Engineer: How does a binder grip a surface where methionine, valine and leucine lie among lysines and an arginine, so that covering nonpolar atoms also means accommodating positive charges? That is the problem at this mostly helical site on aspartyl-tRNA amidotransferase subunit B from Verrucomicrobiota.

The target sequence, possibly a single domain: MPISAQIVEDMKTAMKAKDTVALNVVRGLKSAIKYAAIEKFGADGELDDTDSIAVVRKEIKKRQDSVTSYEAAARQDLADTEKAEIAVLEKYLPAAMSQADLVKLVETVIAELGATSKKDMGSVMKVLQERSEGRADNRVLSGEVAKRLQ

The starting minibinder, 94 residues long: MSLEEIVELAARGLPPERRRPEFLEELFEAAREARRRGGSDELIFLILDEGREVMELHPKAGMSEEEVIAFIREKAKNPEEAEKEIERGFRRAQ

Modelled complex:
């Protein structure tokens, strides 16, 4: 089921259950995806699932930053709200790539491109981002690449 | 849920300053029309929330408020078709 159809089903479920946290999070995600589609492709733009997953990750990151701030301010009540919202959003992410699969992908791409030094970092990362299909964090990918291009 | 509750639930997606009485009245009229056409509570909500989303985004999308209102009214006339159109909304542009 594409993310767009899953979002619609989840909005209906949340409304029926009177789950206002889930409802607000899911409709906010829908709007964020539409906003990103307009920015990338114009007024009639639509994102595919890969681009939509990137939006989901961005929405999670914002909330993770808020958790950090709220916990530092001893506002665990607000941090817990953000954590509940993150749990809703995580349902839209594909299964995370295992570390073993991630390392294998990094090694494969480095070998395919003939990458030997940090000058090649950009080209390696571009291919990795395309091939991971949203299943890997860019910071983790870059760390593994850096280990191998020393 | 009452139509008033559905409208309030949809409208709360806008900041308070964007919840103009004229727009809320249009949402309510659309909800009434969708109900007359056999729309369930969930389907009515989906249509109104799509309208809220378009109203929120309309300056960036190049639409006037009048066009947003016409969009909502058209969806309310065909609730089942509107759901299908909303579900199809996320794909890579060609």
């Amino acid at each position: 089921m594409p993310i767009s159809a899953q979002i619609v089903e989840d909005m209906k479920t949340a409304m029926k259950a009177k789950d206002t946290v889930a409802l607000n999070v899911v409709r906010g995600l829908k709007s964020a995806i539409k906003y990103a589609a307009i920015e990338k492709f114009g007024a009639d733009g639509e994102l595919d699932d890969t681009d939509s997953i990137a939006v989901v990750r961005k929405e999670i990151k914002k909330r993770q930053d808020s958790v950090t701030s709220y916990e530092a301010a001893a506002r665990q009540d607000l941090a817990d709200t953000e954590k509940a919202e993150i749990a809703v959003l995580e349902k839209y992410l594909p299964a995370a790539m295992s570390q073993a699969d991630l390392v294998k992908l990094v090694e494969t791409v480095i070998a395919e491109l003939g990458a030997t030094s940090k000058k090649d970092m950009g080209s390696v990362m571009k291919v990795l981002q395309e091939r991971s299909e949203g299943r890997a964090d860019n910071r983790v990918l870059s760390g593994e690449v850096a280990k191998r291009l020393q | 849920m009452s139509l008033e509750e559905i409208v309030e639930l949809a409208a709360r997606g806008l900041p308070p300053e964007r919840r103009r009485p004229e727009f809320l009245e249009e949402l309510f009229e659309a909800a009434r029309e969708a109900r007359r056409r056999g729309g369930s509570d969930e389907l009515i909500f989906l249509i109104l929330d799509e309208g809220r989303e378009v109203m929120e985004l309309h300056p960036k999308a190049g639409m006037s408020e009048e066009e947003v209102i016409a969009f909502i009214r058209e969806k309310a006339k065909n609730p089942e078709e509107a759901e299908k159109e909303i579900e199809r909304g996320f794909r890579r542009a060609q």

Analyst: All structures and outcomes here are computed predictions, with no binding measurements behind them. The binder meets the target mainly through helices 1, 3 and 5. Each step edits the best design so far, which we call the template.

Engineer: What does L46N do in helix 3?

Analyst: Predicted affinity is much lower, and the starting design remains the template. Binder L46 rests against the target's V8, M11 and K12, whereas asparagine only grazes M11. The binder shifts, and its E50 loses a salt bridge to target K30. A polar amide is probably a poor partner for a patch made largely of nonpolar side chains and a lysine's carbon stem.

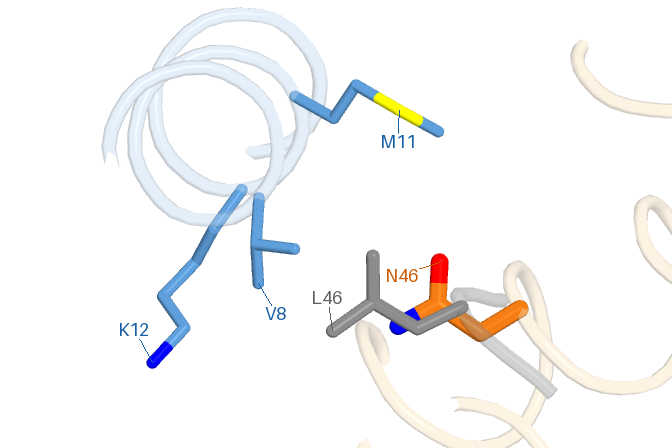
L46N beside target V8, M11 and K12, with the old side chain gray, the new one orange and target residues blue. Each close-up shows one of several predicted models, with close polar atoms joined by dashes; the description keeps to bonds found in a majority of the models.

Engineer: What about R12L+L46F+E87F?

Analyst: Together they are predicted to strengthen binding, and all are carried into a new template. In helix 1, leucine settles against target T20, which the arginine only brushed. Binder F46 covers the same target V8, M11 and K12 as leucine did. In helix 5, F87 keeps contact with target V8, gives up a backbone hydrogen bond to target S4, and removes a negative charge near target E9. Better nonpolar contact and less repulsion are both plausible, but this step cannot apportion the credit.

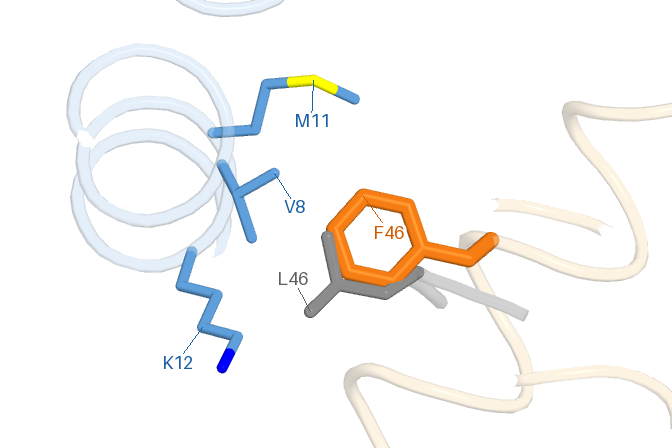
L46F with target V8, M11 and K12.

Engineer: How does M1L+D49M+R92Q compare?

Analyst: Its predicted affinity is lower, so the template stands. At the binder's N terminus, leucine keeps target M15 and adds K18. In helix 3, M49 lies against target M11 and R27 but cannot make aspartate's salt bridge to R27. In helix 5, Q92 lets go of target E46. The binder moves, and the backbone of its L9 and A10 stops hydrogen bonding to R27. Depriving that arginine of polar partners may contribute.

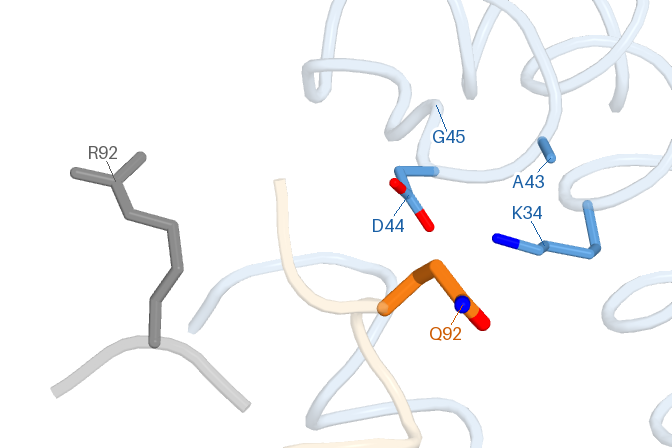
R92Q near target K34, A43, D44 and G45, with the old binder overlaid on the new pose.

Engineer: And M1W+L12N+R92K?

Analyst: This combination is predicted to weaken binding and is set aside. Tryptophan touches target M15 and K18 and hydrogen bonds to the M15 backbone. However, binder N12 loses target T20, and binder K92 loses target E46. In the altered pose, salt bridges from binder E5 to target K18 and from binder E42 to target K16 also disappear. The added terminal contacts apparently do not offset the losses.

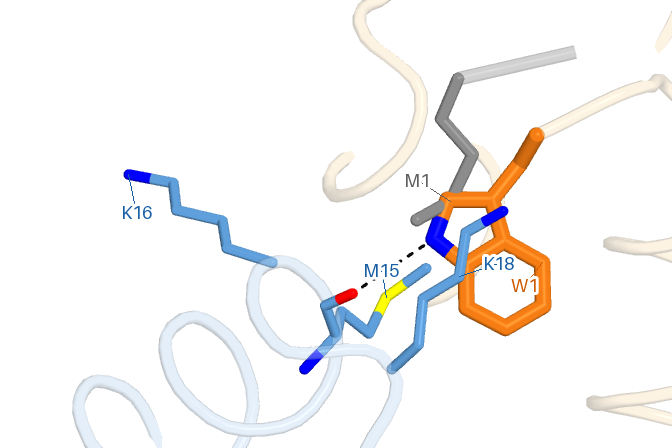
M1W with target M15, K16 and K18.

Engineer: What happens with F45Y+D49Y+F90W?

Analyst: Predicted affinity is far lower, leaving the template as it is. In helix 3, Y45 retains target M15 and L23 and hydrogen bonds to R27. Binder Y49 trades the R27 salt bridge for contact with target M11 and R27, plus hydrogen bonds to the R27 backbone and S31. In helix 5, F90 spans target S4, I7, V8, K30 and K34, while tryptophan keeps only S4. The larger side chains may fit poorly despite their hydrogen bonds, though no single edit can be blamed.

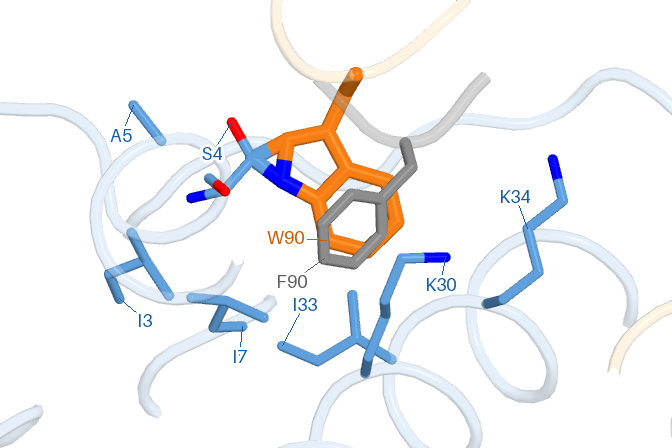
F90W among target residues including S4, I7, K30 and K34.

Engineer: What does R52Y do alone?

Analyst: It is predicted to weaken binding greatly, so arginine stays. Binder R52, in helix 3, lies against target R27 despite their like charges and hydrogen bonds to target S31. Tyrosine loses that bond and hardly reaches R27. Arginines can stack their flat charged ends, so the contact and hydrogen bond may be worth more than the repulsion costs.

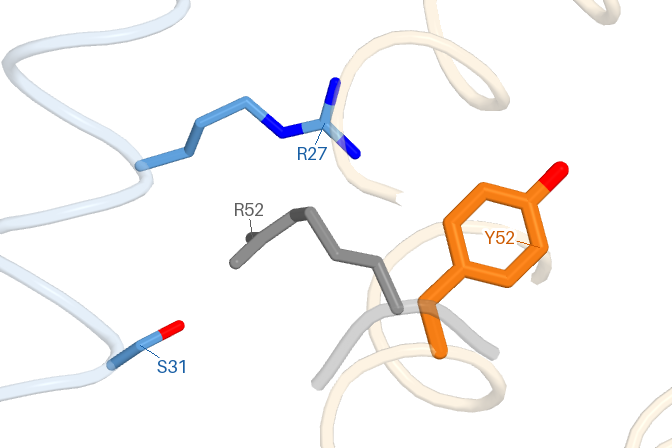
R52Y with target R27 and S31.

Engineer: And F45W?

Analyst: Predicted affinity is much lower, and the template keeps F45. Phenylalanine contacts target M15, L23 and R27; tryptophan keeps M15 and L23 but exchanges R27 for M11. Meanwhile, binder L9 loses target L23, and binder A10 loses its backbone hydrogen bond to R27. The bigger ring seems to disturb how helix 1 sits on the same patch.

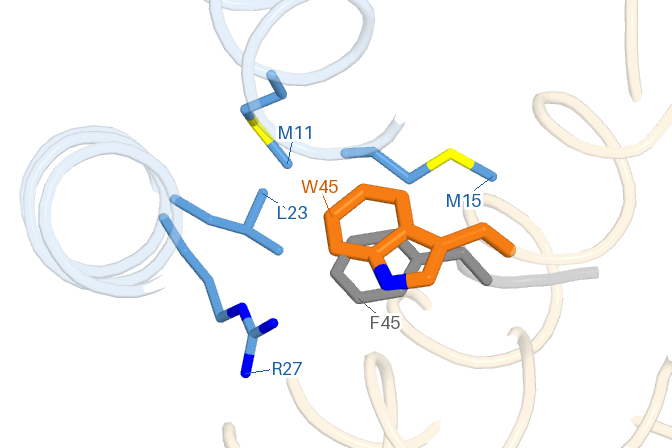
F45W with target M11, M15, L23 and R27.

Engineer: What comes of the reversal F46L?

Analyst: Predicted affinity is about the same, and F46 is retained. Leucine holds target V8 and K12 but loses M11, while binder I86 picks up V8. Given the asparagine result, this position appears to need nonpolar character more than an aromatic ring.

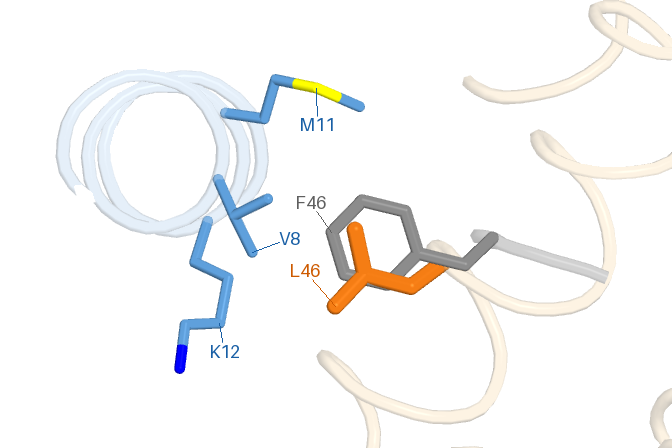
F46L with target V8, M11 and K12.

Engineer: How about L12A?

Analyst: There is little change in predicted affinity, so the template keeps L12. Alanine gives up target T20 and only skims N24 and R27, suggesting that the T20 contact is dispensable. The earlier gain could therefore come from removing binder R12, from E87F, or from the edits acting together.

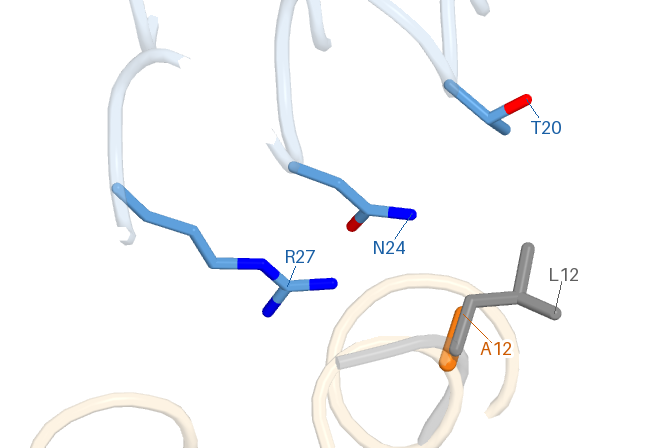
L12A with target T20, N24 and R27.

Engineer: What follows from L9K+F45A+F90E?

Analyst: Predicted affinity is far lower, and the edits are dropped. In the template, L9 of helix 1 and F45 share target M15 and L23, while F90 covers the region around target V8. The variant cannot be placed reliably, so its contacts are unknown. Replacing these hydrophobic groups with charges and a methyl probably removes much of what seats the binder.

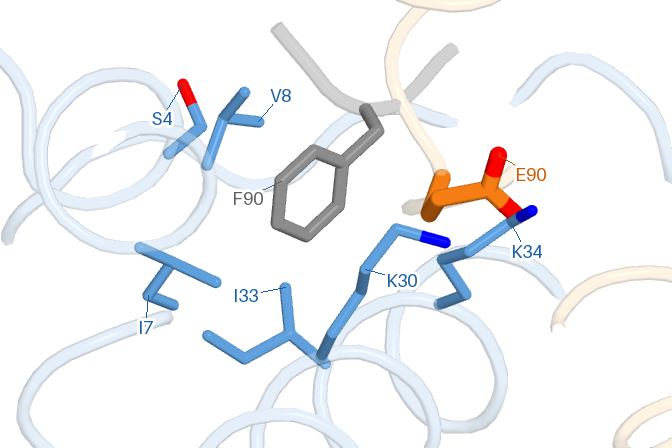
F90E near target S4, I7, V8, K30, I33 and K34, with the variant overlaid on the template's pose.

Engineer: What about D41L+E53H+G89P?

Analyst: These edits are predicted to weaken binding and are not kept. In helix 3, E53 forms salt bridges with target K30 and K34. Histidine still touches both and preserves a hydrogen bond to target S31, but the bridges go. Binder positions 41 and 89 lose faint contacts with target M15 and E46, respectively. The pose changes, and binder F90 leaves target S4, I7 and K30. Lost charge pairing could be responsible, as could proline distorting helix 5 beside F90.

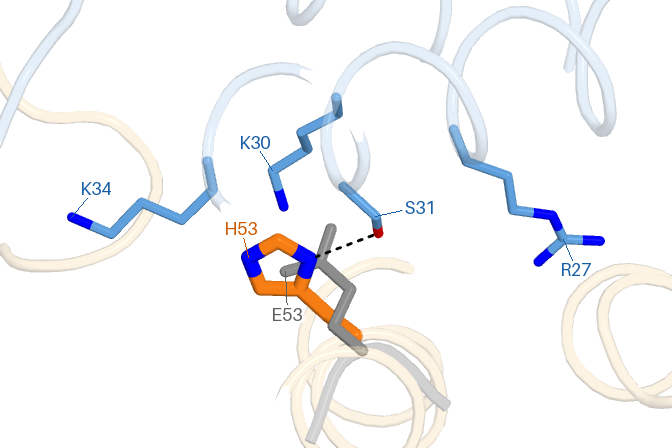
E53H with target R27, K30, S31 and K34.

Engineer: And F45A+F87E+F90E?

Analyst: That set is predicted to weaken binding severely, so the template holds. It removes the ring facing target M15 and L23, along with the helix 5 rings around target V8. No dependable placement emerges from which to read new contacts. These phenylalanines probably matter as a group, but their individual shares are unresolved.

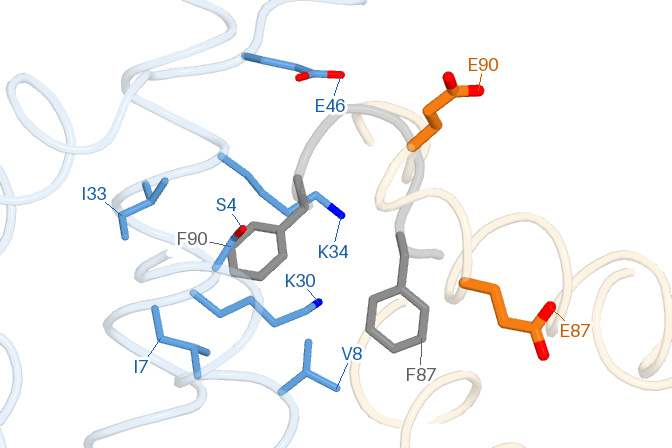
F90E and F87E near target residues including S4, V8, K30, K34 and E46, with the variant overlaid on the template's pose.

Engineer: How does A10V+E56Q+R91S fare?

Analyst: Predicted affinity is roughly level, and nothing is carried forward. Valine loses the backbone hydrogen bond from binder A10 to target R27. Binder E56 had only glancing contact with target S31, as did binder R91 with target S4, A5 and E46; neither replacement holds a contact. The binder shifts, and its R52 leaves target R27 and S31. The contacts do not explain why these losses cost so little, which also limits our explanation of R52Y.

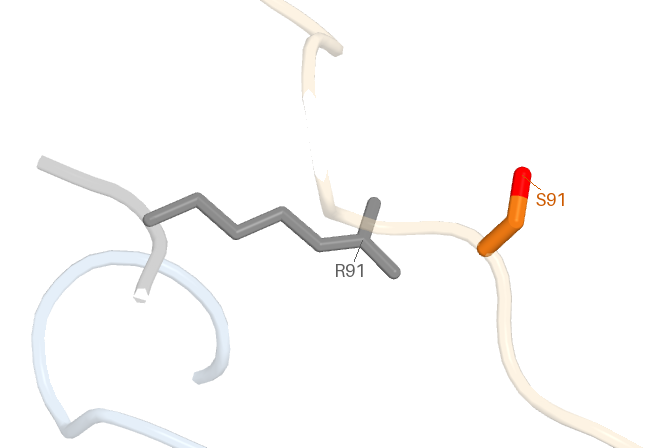
R91S with the old binder overlaid on the new pose and no target residue near enough to draw.

Engineer: What does E5D+D41F+R92T do?

Analyst: It leaves predicted affinity essentially unchanged, and the template stays. In helix 1, aspartate preserves the salt bridge to target K18. Binder F41 only grazes target M15, as aspartate did, and binder T92 loses target E46. These positions look peripheral, with little target surface for the new ring to cover.

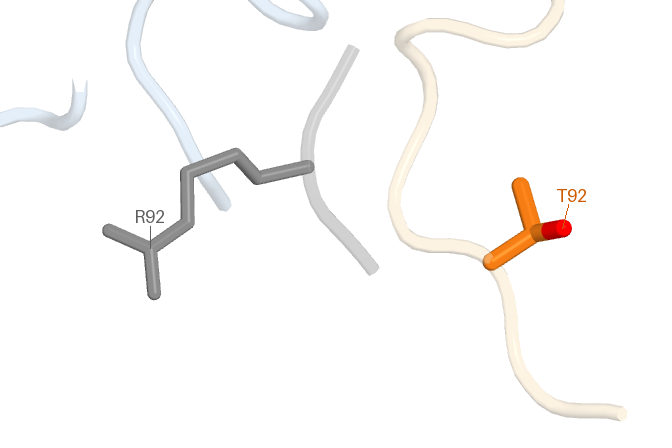
R92T with the old binder overlaid on the new pose and no target residue within drawing range.

Engineer: And E42D?

Analyst: Predicted affinity is higher, making this the new template. In helix 3, aspartate keeps glutamate's contact with target K12 and its salt bridge to K16, though it no longer lies along K16. Elsewhere, binder E56 gains a hydrogen bond to target S31, and binder F90 gains target A5 while leaving I7, K30 and K34. A shorter acid may sacrifice less flexibility to form the same bridge, but the contacts alone do not settle the reason.

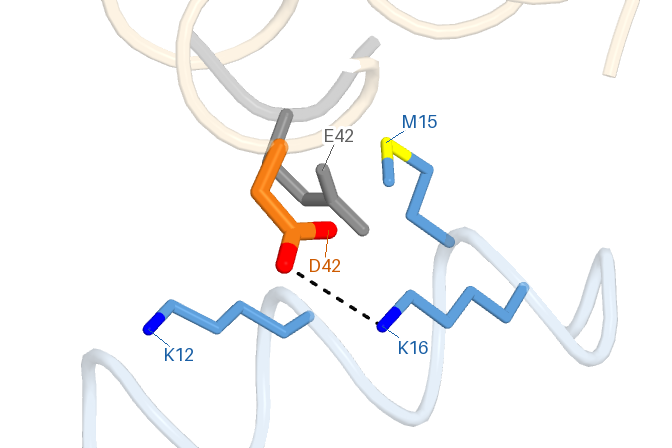
E42D with target K12, M15 and K16.

Engineer: Which design comes out best overall?

Analyst: The one carrying R12L+E42D+L46F+E87F, with higher predicted affinity than the start and a confidently modelled interface.

Its sequence: MSLEEIVELAALGLPPERRRPEFLEELFEAAREARRRGGSDDLIFFILDEGREVMELHPKAGMSEEEVIAFIREKAKNPEEAEKEIFRGFRRAQ

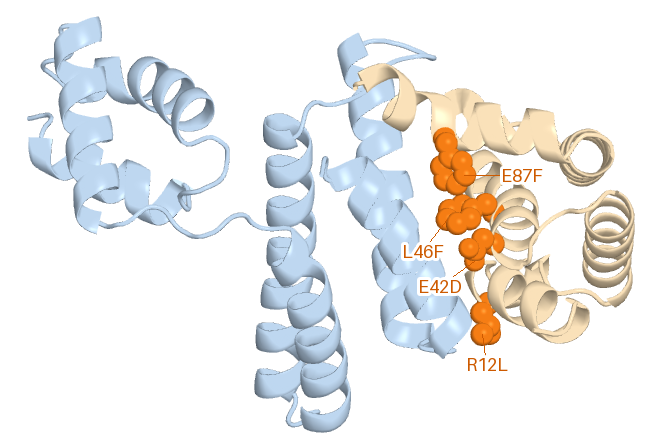
The whole final complex, with the target pale blue, the binder pale orange and side chains that differ from the start as orange spheres.

Engineer: So what does this target want from a binder?

Analyst: The predictions favor well-fitted nonpolar side chains: binder L9 and F45 over target M15 and L23, leucine or phenylalanine at binder position 46 against target V8 and K12, and binder F87 and F90 around target V8. Around these, they favor acids facing the target's positive charges, with binder position 5 paired to K18, 42 to K16, 49 to R27 and 53 to K30. Aspartate is preferred to glutamate at 42, and arginine to tyrosine at binder position 52, even beside target R27.

The evidence is most direct for binder positions 42, 45, 46 and 52; the other assignments rest on contacts and combined edits. The predictions argue against asparagine at 46, tryptophan at 45, and replacing several hydrophobic anchors with small or charged residues. They also suggest caution about trading the salt bridges at 49 or 53 for extra surface contact.